# Design review: a nanobody against Holliday junction resolvase

Target, Holliday junction resolvase: MAMRGYYGEKRRINEMRKAGWIGFRLTGTVGDLSYGADVVFLRRNPFNGEIEVRIEQIKFTSKDVYYFDKRARSEWKRLRKLSEKLKIPCYFVVYFKNKGKVVLKVNGEPPKSVRL

Starting nanobody, numbered sequentially along the chain: QVQLVESGGGLVQAGGSLRLSCAASGRTISFFAMGWFRQAQGKEREFVATIESSGRKAYYTNSVKGRFTISRDDATNTVYLQMNSLKPEDTAIYYCAAGDDVGDSANPYAKAYDYWGQGTQVTVSS

A model of the two together, with the target as the first chain:
């Protein structure tokens, strides 16, 4: 059961709402399985009125550091290809239990690890 | 944890200039969008300026366009607000803010920013 993904995605959607974004979960859909995408966010840009889209993969760890294992690297690669194809920014968001988060824009190769 | 400390506020006559600085510690600001907000007595905190993490784009509230310039120096972990042609209505406490939730896109909403400084008073006399 992927209960951690569900909590992280709902938490992220609630946080992003404060910044004017509406989030739609993709977990369990073709979007998740094919592209490594957990949530798509939409908003009307408050400065120029254009519709903005961003796509996120959301990770949660109880440790002080998050390592990009084989699965995470595969998700990064797929999300990078999607970002390049559609010209939509894509991110990894890593929550550290009881601390904070790191937001990584998906381009190039993933880092080996990240910490706060 | 990011800590933000503003400086450079003070009393200045109308038409004058001030440069505010925001020194960040705890984490590098290179991945944050940075913003300036202000709060006049009896009013809600309002958006003044923001600069993307890349430094490529900056945005301003209409009343300060052409007079204020936000900039960042990631090497010194510092953000600036150059305020020219100051008016009495610019009198306020000015706050520096940082938010990794804004990513590459600027955000005028205070609630989107995770880290805040204590503020520095700017008073513009007529």
């Amino acid at each position: 059961m992927a209960m951690r993904g569900y909590y992280g995605e709902k938490r992220r959607i609630n946080e992003m709402r404060k910044a004017g974004w509406i989030g739609f979960r993709l977990t369990g859909t073709v979007g998740d399985l094919s592209y490594g995408a957990d949530v798509v966010f939409l908003r009307r840009n408050p400065f120029n009125g254009e519709i903005e889209v961003r796509i996120e993969q959301i990770k949660f760890t109880s440790k002080d550091v998050y390592y990009f294992d084989k699965r995470a690297r595969s998700e990064w690669k797929r999300l990078r290809k999607l970002s390049e194809k559609l010209k939509i920014p894509c991110y990894f968001v890593v929550y550290f239990k009881n601390k904070g988060k790191v937001v990584l824009k998906v381009n190039g190769e993933p880092p080996k690890s990240v910490r706060l | 944890q990011v800590q933000l400390v503003e400086s450079g506020g003070g009393l200045v006559q109308a038409g004058g200039s001030l440069r505010l600085s925001c020194a960040a510690s705890g984490r590098t600001i290179s991945f944050f969008a940075m913003g300036w907000f202000r709060q006049a007595q009896g009013k809600e905190r309002e958006f003044v300026a923001t600069i993307e993490s890349s430094g490529r784009k900056a945005y301003y509230t209409n009343s300060v366009k052409g007079r204020f310039t936000i900039s960042r120096d990631d090497a010194t972990n510092t953000v600036y607000l150059q305020m020219n042609s100051l008016k009495p209505e610019d009198t306020a406490i000015y706050y520096c803010a940082a938010g990794d939730d804004v990513g590459d896109s600027a955000n005028p909403y205070a609630k989107a920013y995770d880290y805040w400084g204590q503020g520095t008073q700017v008073t513009v006399s007529s």

All structures and binding effects described here were predicted by computation, not measured in a laboratory.

## The middle of CDR3 and its CDR2 neighbours

The first variant introduced S105I in CDR3, where the serine only grazed target Arg43. Bearing this substitution, the binder was predicted to bind with about unchanged strength. Isoleucine reached target Met16, Trp21 and Arg54, and new contacts appeared with target Lys101 and Val102. The extra contact brought no net benefit, and the starting design remained the incumbent.

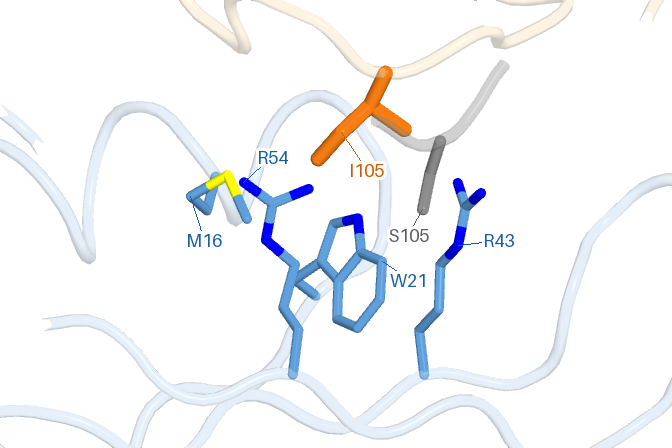
S105I with target Met16, Trp21, Arg43 and Arg54, the old binder laid onto the new pose (old side chain gray, new orange, target blue). These views use one predicted model apiece and draw its polar contacts as dashes; the text goes by what most predictions agree on, which may be fewer bonds.

N107D replaced a CDR3 asparagine resting against target Ala19. Predicted affinity declined from the incumbent's, and the variant could not be placed reliably on the target. Since the two residues are similar in size, the likely problem was a charge beside a nonpolar methyl group.

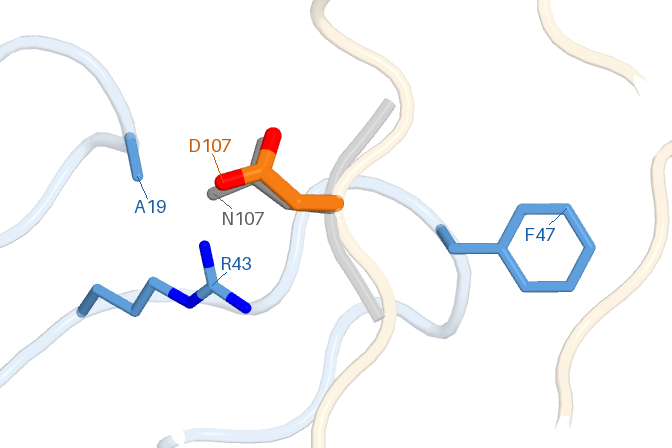
N107D with target Ala19, Arg43 and Phe47.

Y59F and D114I came together. In CDR2, Tyr59 lay against target Phe47, while Asp114 in CDR3 had no lasting target contact. With both, the binder appeared in the model to bind less tightly. Its position was uncertain, and neither substitution could be singled out.

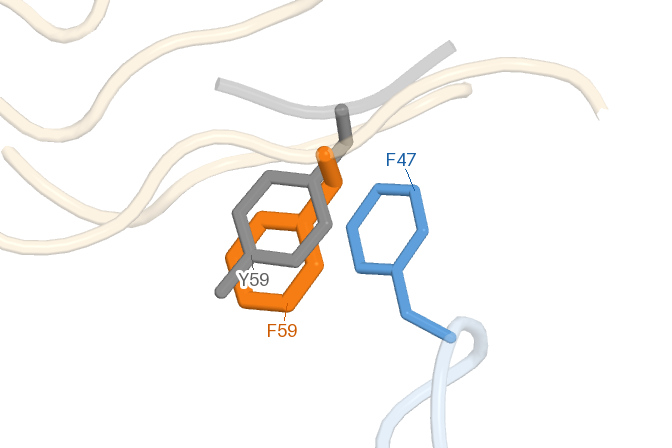
Y59F with target Phe47.

The next variant paired K57R, at a CDR2 lysine making no consistent contact, with N107T, at the asparagine against target Ala19. The pair was predicted to stabilize the complex and became the incumbent. Arg57 brushed target Glu52, Thr107 kept the Ala19 contact, and binder Ala112 gained one with target Lys18. Small, neutral threonine may suit this spot, but its effect was not separated from the arginine's.

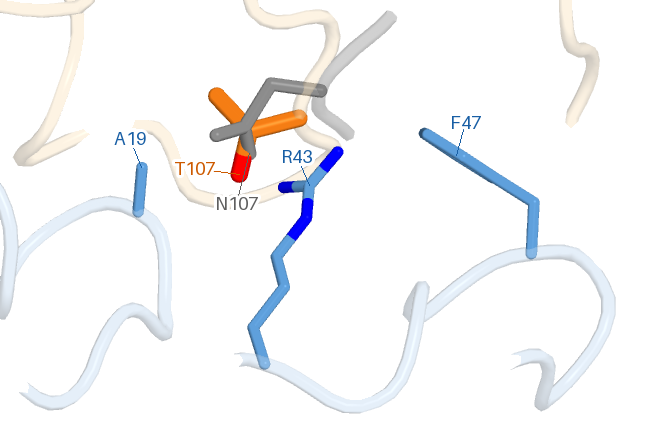
N107T with target Ala19, Arg43 and Phe47.

Y59F was next combined with S105E. In the incumbent, Tyr59 touched target Phe47 and Ser105 hydrogen-bonded to target Trp21. Bearing these substitutions, the binder was computed to bind far less strongly. Phe59 kept its ring contact, while Glu105 lay against Trp21 without the hydrogen bond and formed a salt bridge with target Arg43. That bridge may not have repaid the cost of partly burying a charge, though the missing tyrosine hydroxyl could also have mattered.

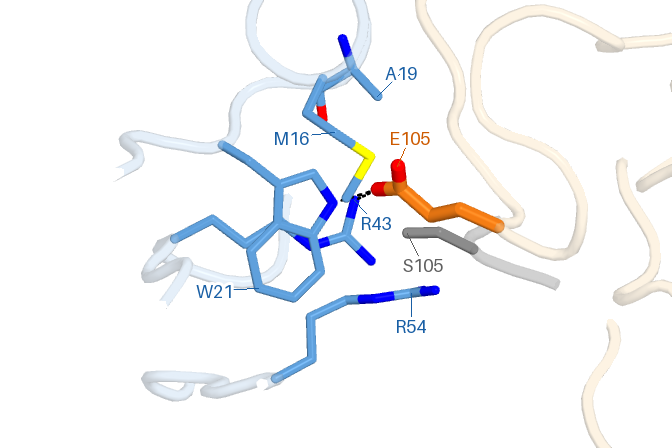
S105E with target Met16, Ala19, Trp21, Arg43 and Arg54.

S105G and P108I replaced the serine bonded to target Trp21 and a CDR3 proline nestled against target Pro46 and Phe47. Predicted affinity fell far below the incumbent's, and no dependable binding arrangement emerged. Both substitutions could have loosened the loop, since glycine adds backbone freedom and proline restricts it.

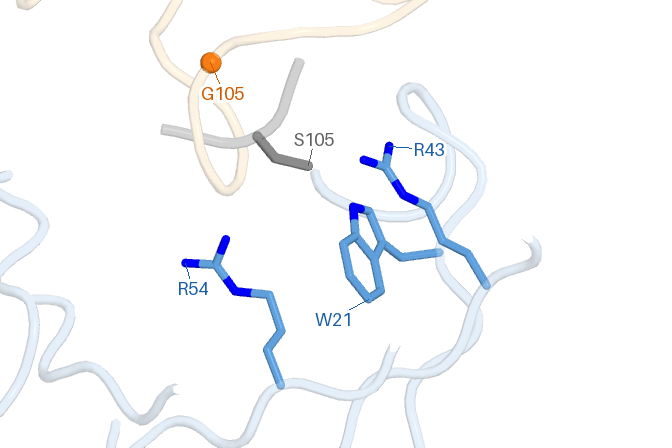
S105G with target Trp21, Arg43 and Arg54.

## CDR3 along the target helix and adjoining loops

D101G removed a CDR3 aspartate that formed salt bridges with target Lys18 and Lys101 and a backbone hydrogen bond with Arg12, but also pressed against the like-charged Glu15. With D101G, the binder appeared in the model to bind more tightly, and this variant became the incumbent. Glycine kept the backbone bond, and binder Ala106 gained contact with target Phe47. Relief of the repulsion from Glu15 probably outweighed the lost salt bridges.

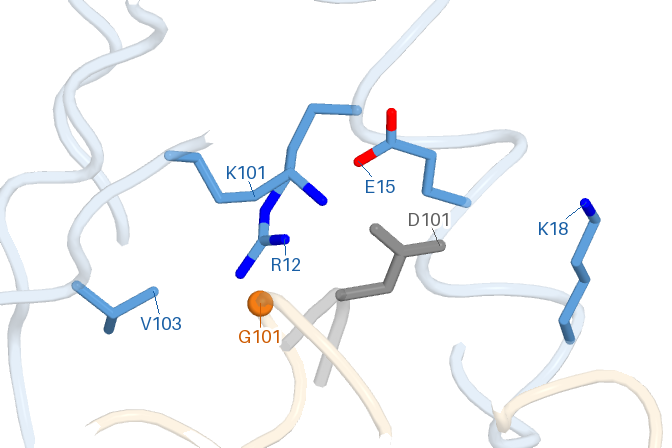
D101G with target Arg12, Glu15, Lys18, Lys101 and Val103.

S105I was then revisited, with Ser105 now touching target Trp21 and hydrogen-bonding to both it and Arg54. The substitution was predicted to destabilize the complex. Isoleucine again met target Met16, Trp21 and Arg54, but its side chain could form no hydrogen bonds, and binder Ala106 lost contact with target Phe47. The same swap had been neutral in the starting design, probably because the serine there had no such bonds to lose.

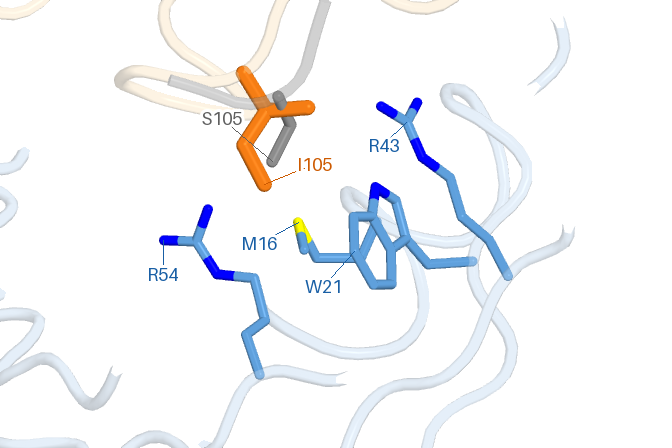
S105I with target Met16, Trp21, Arg43 and Arg54.

T107I altered the threonine against target Ala19. Bearing T107I, the binder was expected to bind less strongly. Isoleucine kept that contact without adding any, and Phe31 in CDR1 lost its contact with target Val102. Together with N107D, this suggested a site suited to a modest, polar but uncharged side chain.

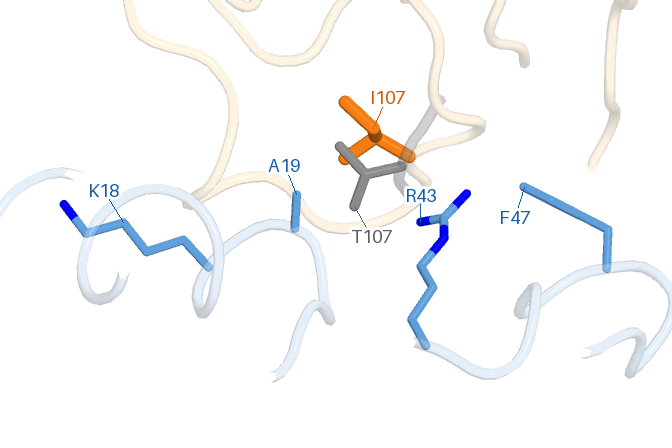
T107I with target Lys18, Ala19, Arg43 and Phe47.

P108I was tried alone, at the proline against target Pro46 and Phe47. Predicted affinity dropped steeply from the incumbent's. Isoleucine touched the same residues, but contacts were lost elsewhere: binder Asp100 with target Lys101, binder Val102 with target Ala19, and the close fit of binder Ser105 against target Trp21. Proline therefore probably shaped the whole loop, and its loss could have sufficed to explain the earlier S105G and P108I result.

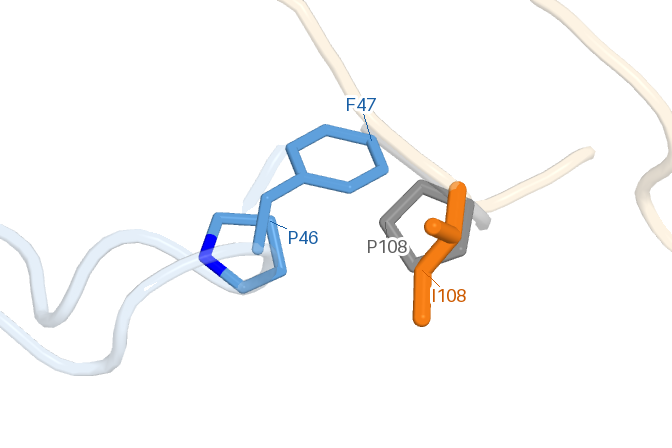
P108I with target Pro46 and Phe47.

G101L, V102G and A106L came together in CDR3. Gly101 made a backbone hydrogen bond with target Arg12, binder Val102 touched target Ala19, and Ala106 touched target Phe47 while bonding through its backbone to Arg43. With all three, the binder appeared in the model to bind more tightly, giving a new incumbent.

Leu101 kept its backbone bond and settled against target Glu15 and Met16, plausibly covering the helix without aspartate's repulsion. Gly102 only skimmed target Val103, and Leu106 kept the Arg43 bond but not the Phe47 contact. Binder Ser105 lost its snug fit with target Trp21 and its bond to Arg54. The gain could not be assigned to any one substitution.

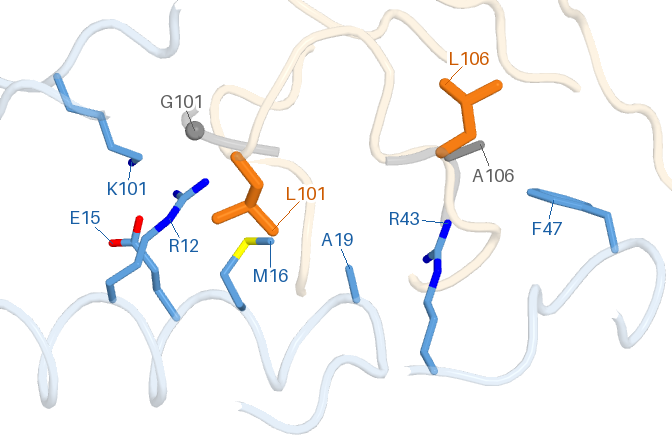
G101L and A106L with target Arg12, Glu15, Met16, Ala19, Arg43, Phe47 and Lys101.

## The target strands and the Phe47 loop

Y59L, D104S and P108N replaced the tyrosine against target Phe47, the proline against target Pro46 and Phe47, and a CDR3 aspartate. That residue, Asp104, formed salt bridges with target Arg54 and Lys105, and both touched and hydrogen-bonded to Tyr91. The combination was predicted to destabilize the complex severely, and no trustworthy placement was found. Losing the proline may have been enough, but the aromatic ring and the charge went with it.

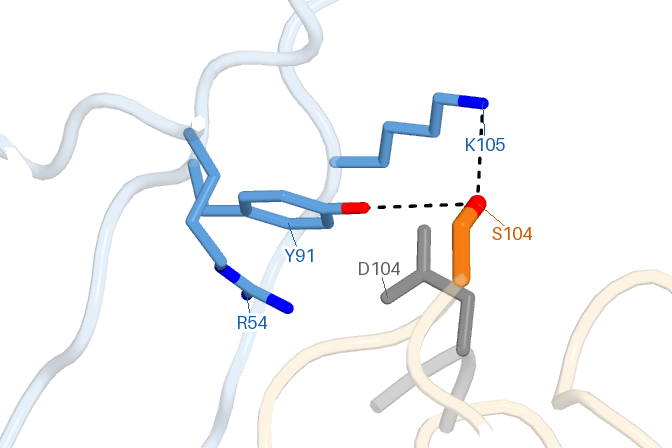
D104S with target Arg54, Tyr91 and Lys105.

G99S changed a glycine near the start of CDR3 that had no sustained target contact. Bearing G99S, the binder was predicted to bind more strongly and became the incumbent. Ser99 also stayed clear of the target, but its neighbour Asp100 now lay against target Lys101. The effect was probably indirect, perhaps from steadying the base of the loop.

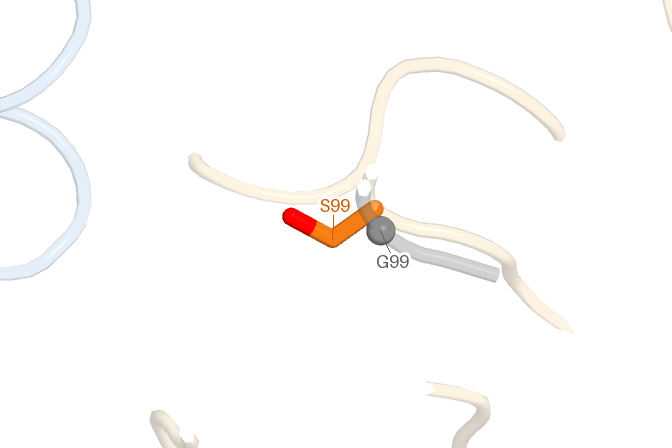
G99S, with no target residue near enough to be drawn.

Y59Q accompanied D104V. Tyr59 touched target Phe47, while Asp104 paired with target Arg54 and lay against Tyr91, hydrogen-bonding to it. Predicted affinity declined from the incumbent's. Gln59 still met Phe47 and Val104 still met Tyr91, but the salt bridge and hydrogen bond disappeared. Binder Thr50 left target Phe47, binder Arg27 lost its bond to the backbone of target Lys101, and binder Asp100 traded close contact with that lysine for a backbone bond. Losing the aspartate's polar pairing was a plausible cause, though not an isolated one.

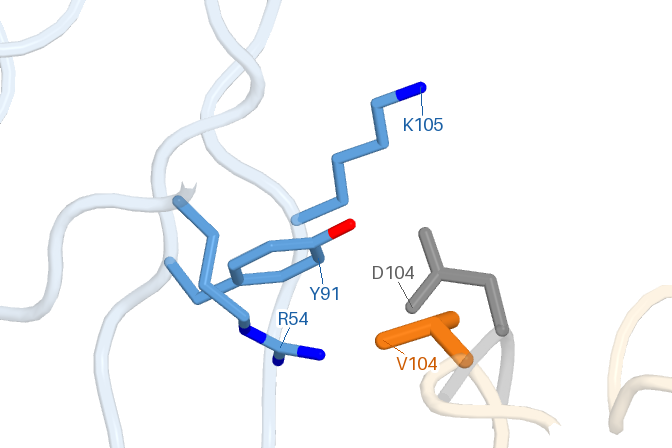
D104V with target Arg54, Tyr91 and Lys105.

Y59F, G102A and L106Y altered the tyrosine against target Phe47, the glycine skimming target Val103, and the leucine whose backbone bonded to target Arg43. With these, the binder appeared in the model to bind far less tightly. Phe59 retained its contact, and Ala102 touched target Met16 and made a backbone bond with Arg54. Tyr106 kept the Arg43 bond, hydrogen-bonded to target Asn45 and touched target Phe47. These richer contacts did not explain the decline.

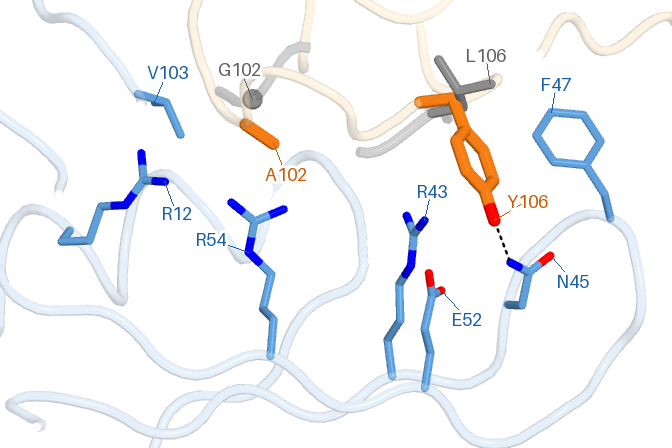
L106Y and G102A with target Arg12, Arg43, Asn45, Phe47, Glu52, Arg54 and Val103.

G102L and Y109L replaced the glycine near target Val103 and a CDR3 tyrosine spanning target Ala19 and Pro46. The pair was predicted to destabilize the complex. Leu102 reached target Met16 and Ala19 and made a backbone bond with Arg54, while Leu109 kept only Ala19.

Binder Ser105 switched its hydrogen bond from target Trp21 to Arg54, and binder Asp104 lost its salt bridge to that arginine. Binder Leu106 gained contact with target Phe47 as Thr50 lost it, and binder Asp114 paired with target Lys18. Either the rearrangement around Arg54 or the shorter reach at position 109 might have been responsible.

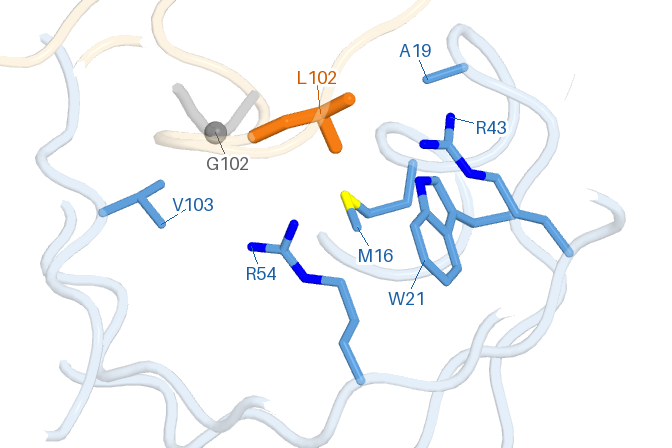
G102L with target Met16, Ala19, Trp21, Arg43, Arg54 and Val103.

## What the predictions favored

The best design was the G99S variant, which carried K57R, G99S, D101L, V102G, A106L and N107T relative to the start. It was predicted to bind far better than the starting nanobody, with a confidently modelled interface.

Final sequence: QVQLVESGGGLVQAGGSLRLSCAASGRTISFFAMGWFRQAQGKEREFVATIESSGRRAYYTNSVKGRFTISRDDATNTVYLQMNSLKPEDTAIYYCAASDLGGDSLTPYAKAYDYWGQGTQVTVSS

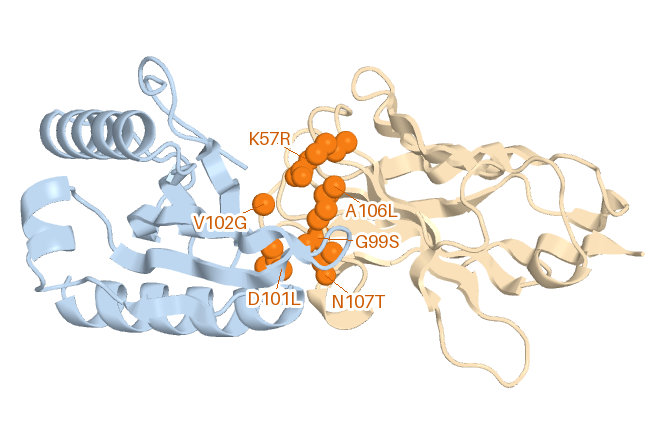
The final complex, with the target pale blue, the binder pale orange and side chains differing from the start as orange spheres.

The predictions favored enclosing target Phe47 with binder Phe47, Thr50, Tyr59 and, above all, a rigid Pro108. Every variant replacing Tyr59 fared worse, although it was never changed alone. Along the target helix, they favored an uncharged residue at binder position 101, with leucine covering Glu15 and Met16, and a small, neutral polar residue at 107 beside Ala19. Binder Tyr109 bridged from Ala19 to Pro46.

The favored polar anchors were binder Asp104 with target Arg54 and Tyr91, Ser105 with target Trp21, and Asp100 with target Lys101, plus backbone bonds from positions 101 and 106 to target Arg12 and Arg43. Serine was preferred to glycine at 99, and both attempts to enlarge Gly102 came in weaker combinations.

The predictions argued against acidic side chains facing target Glu15 or Ala19, isoleucine at binder positions 105 or 107, and replacing Pro108. Added contacts alone were a poor guide, and preserving the shape and polar pairings of CDR3 appeared to matter more.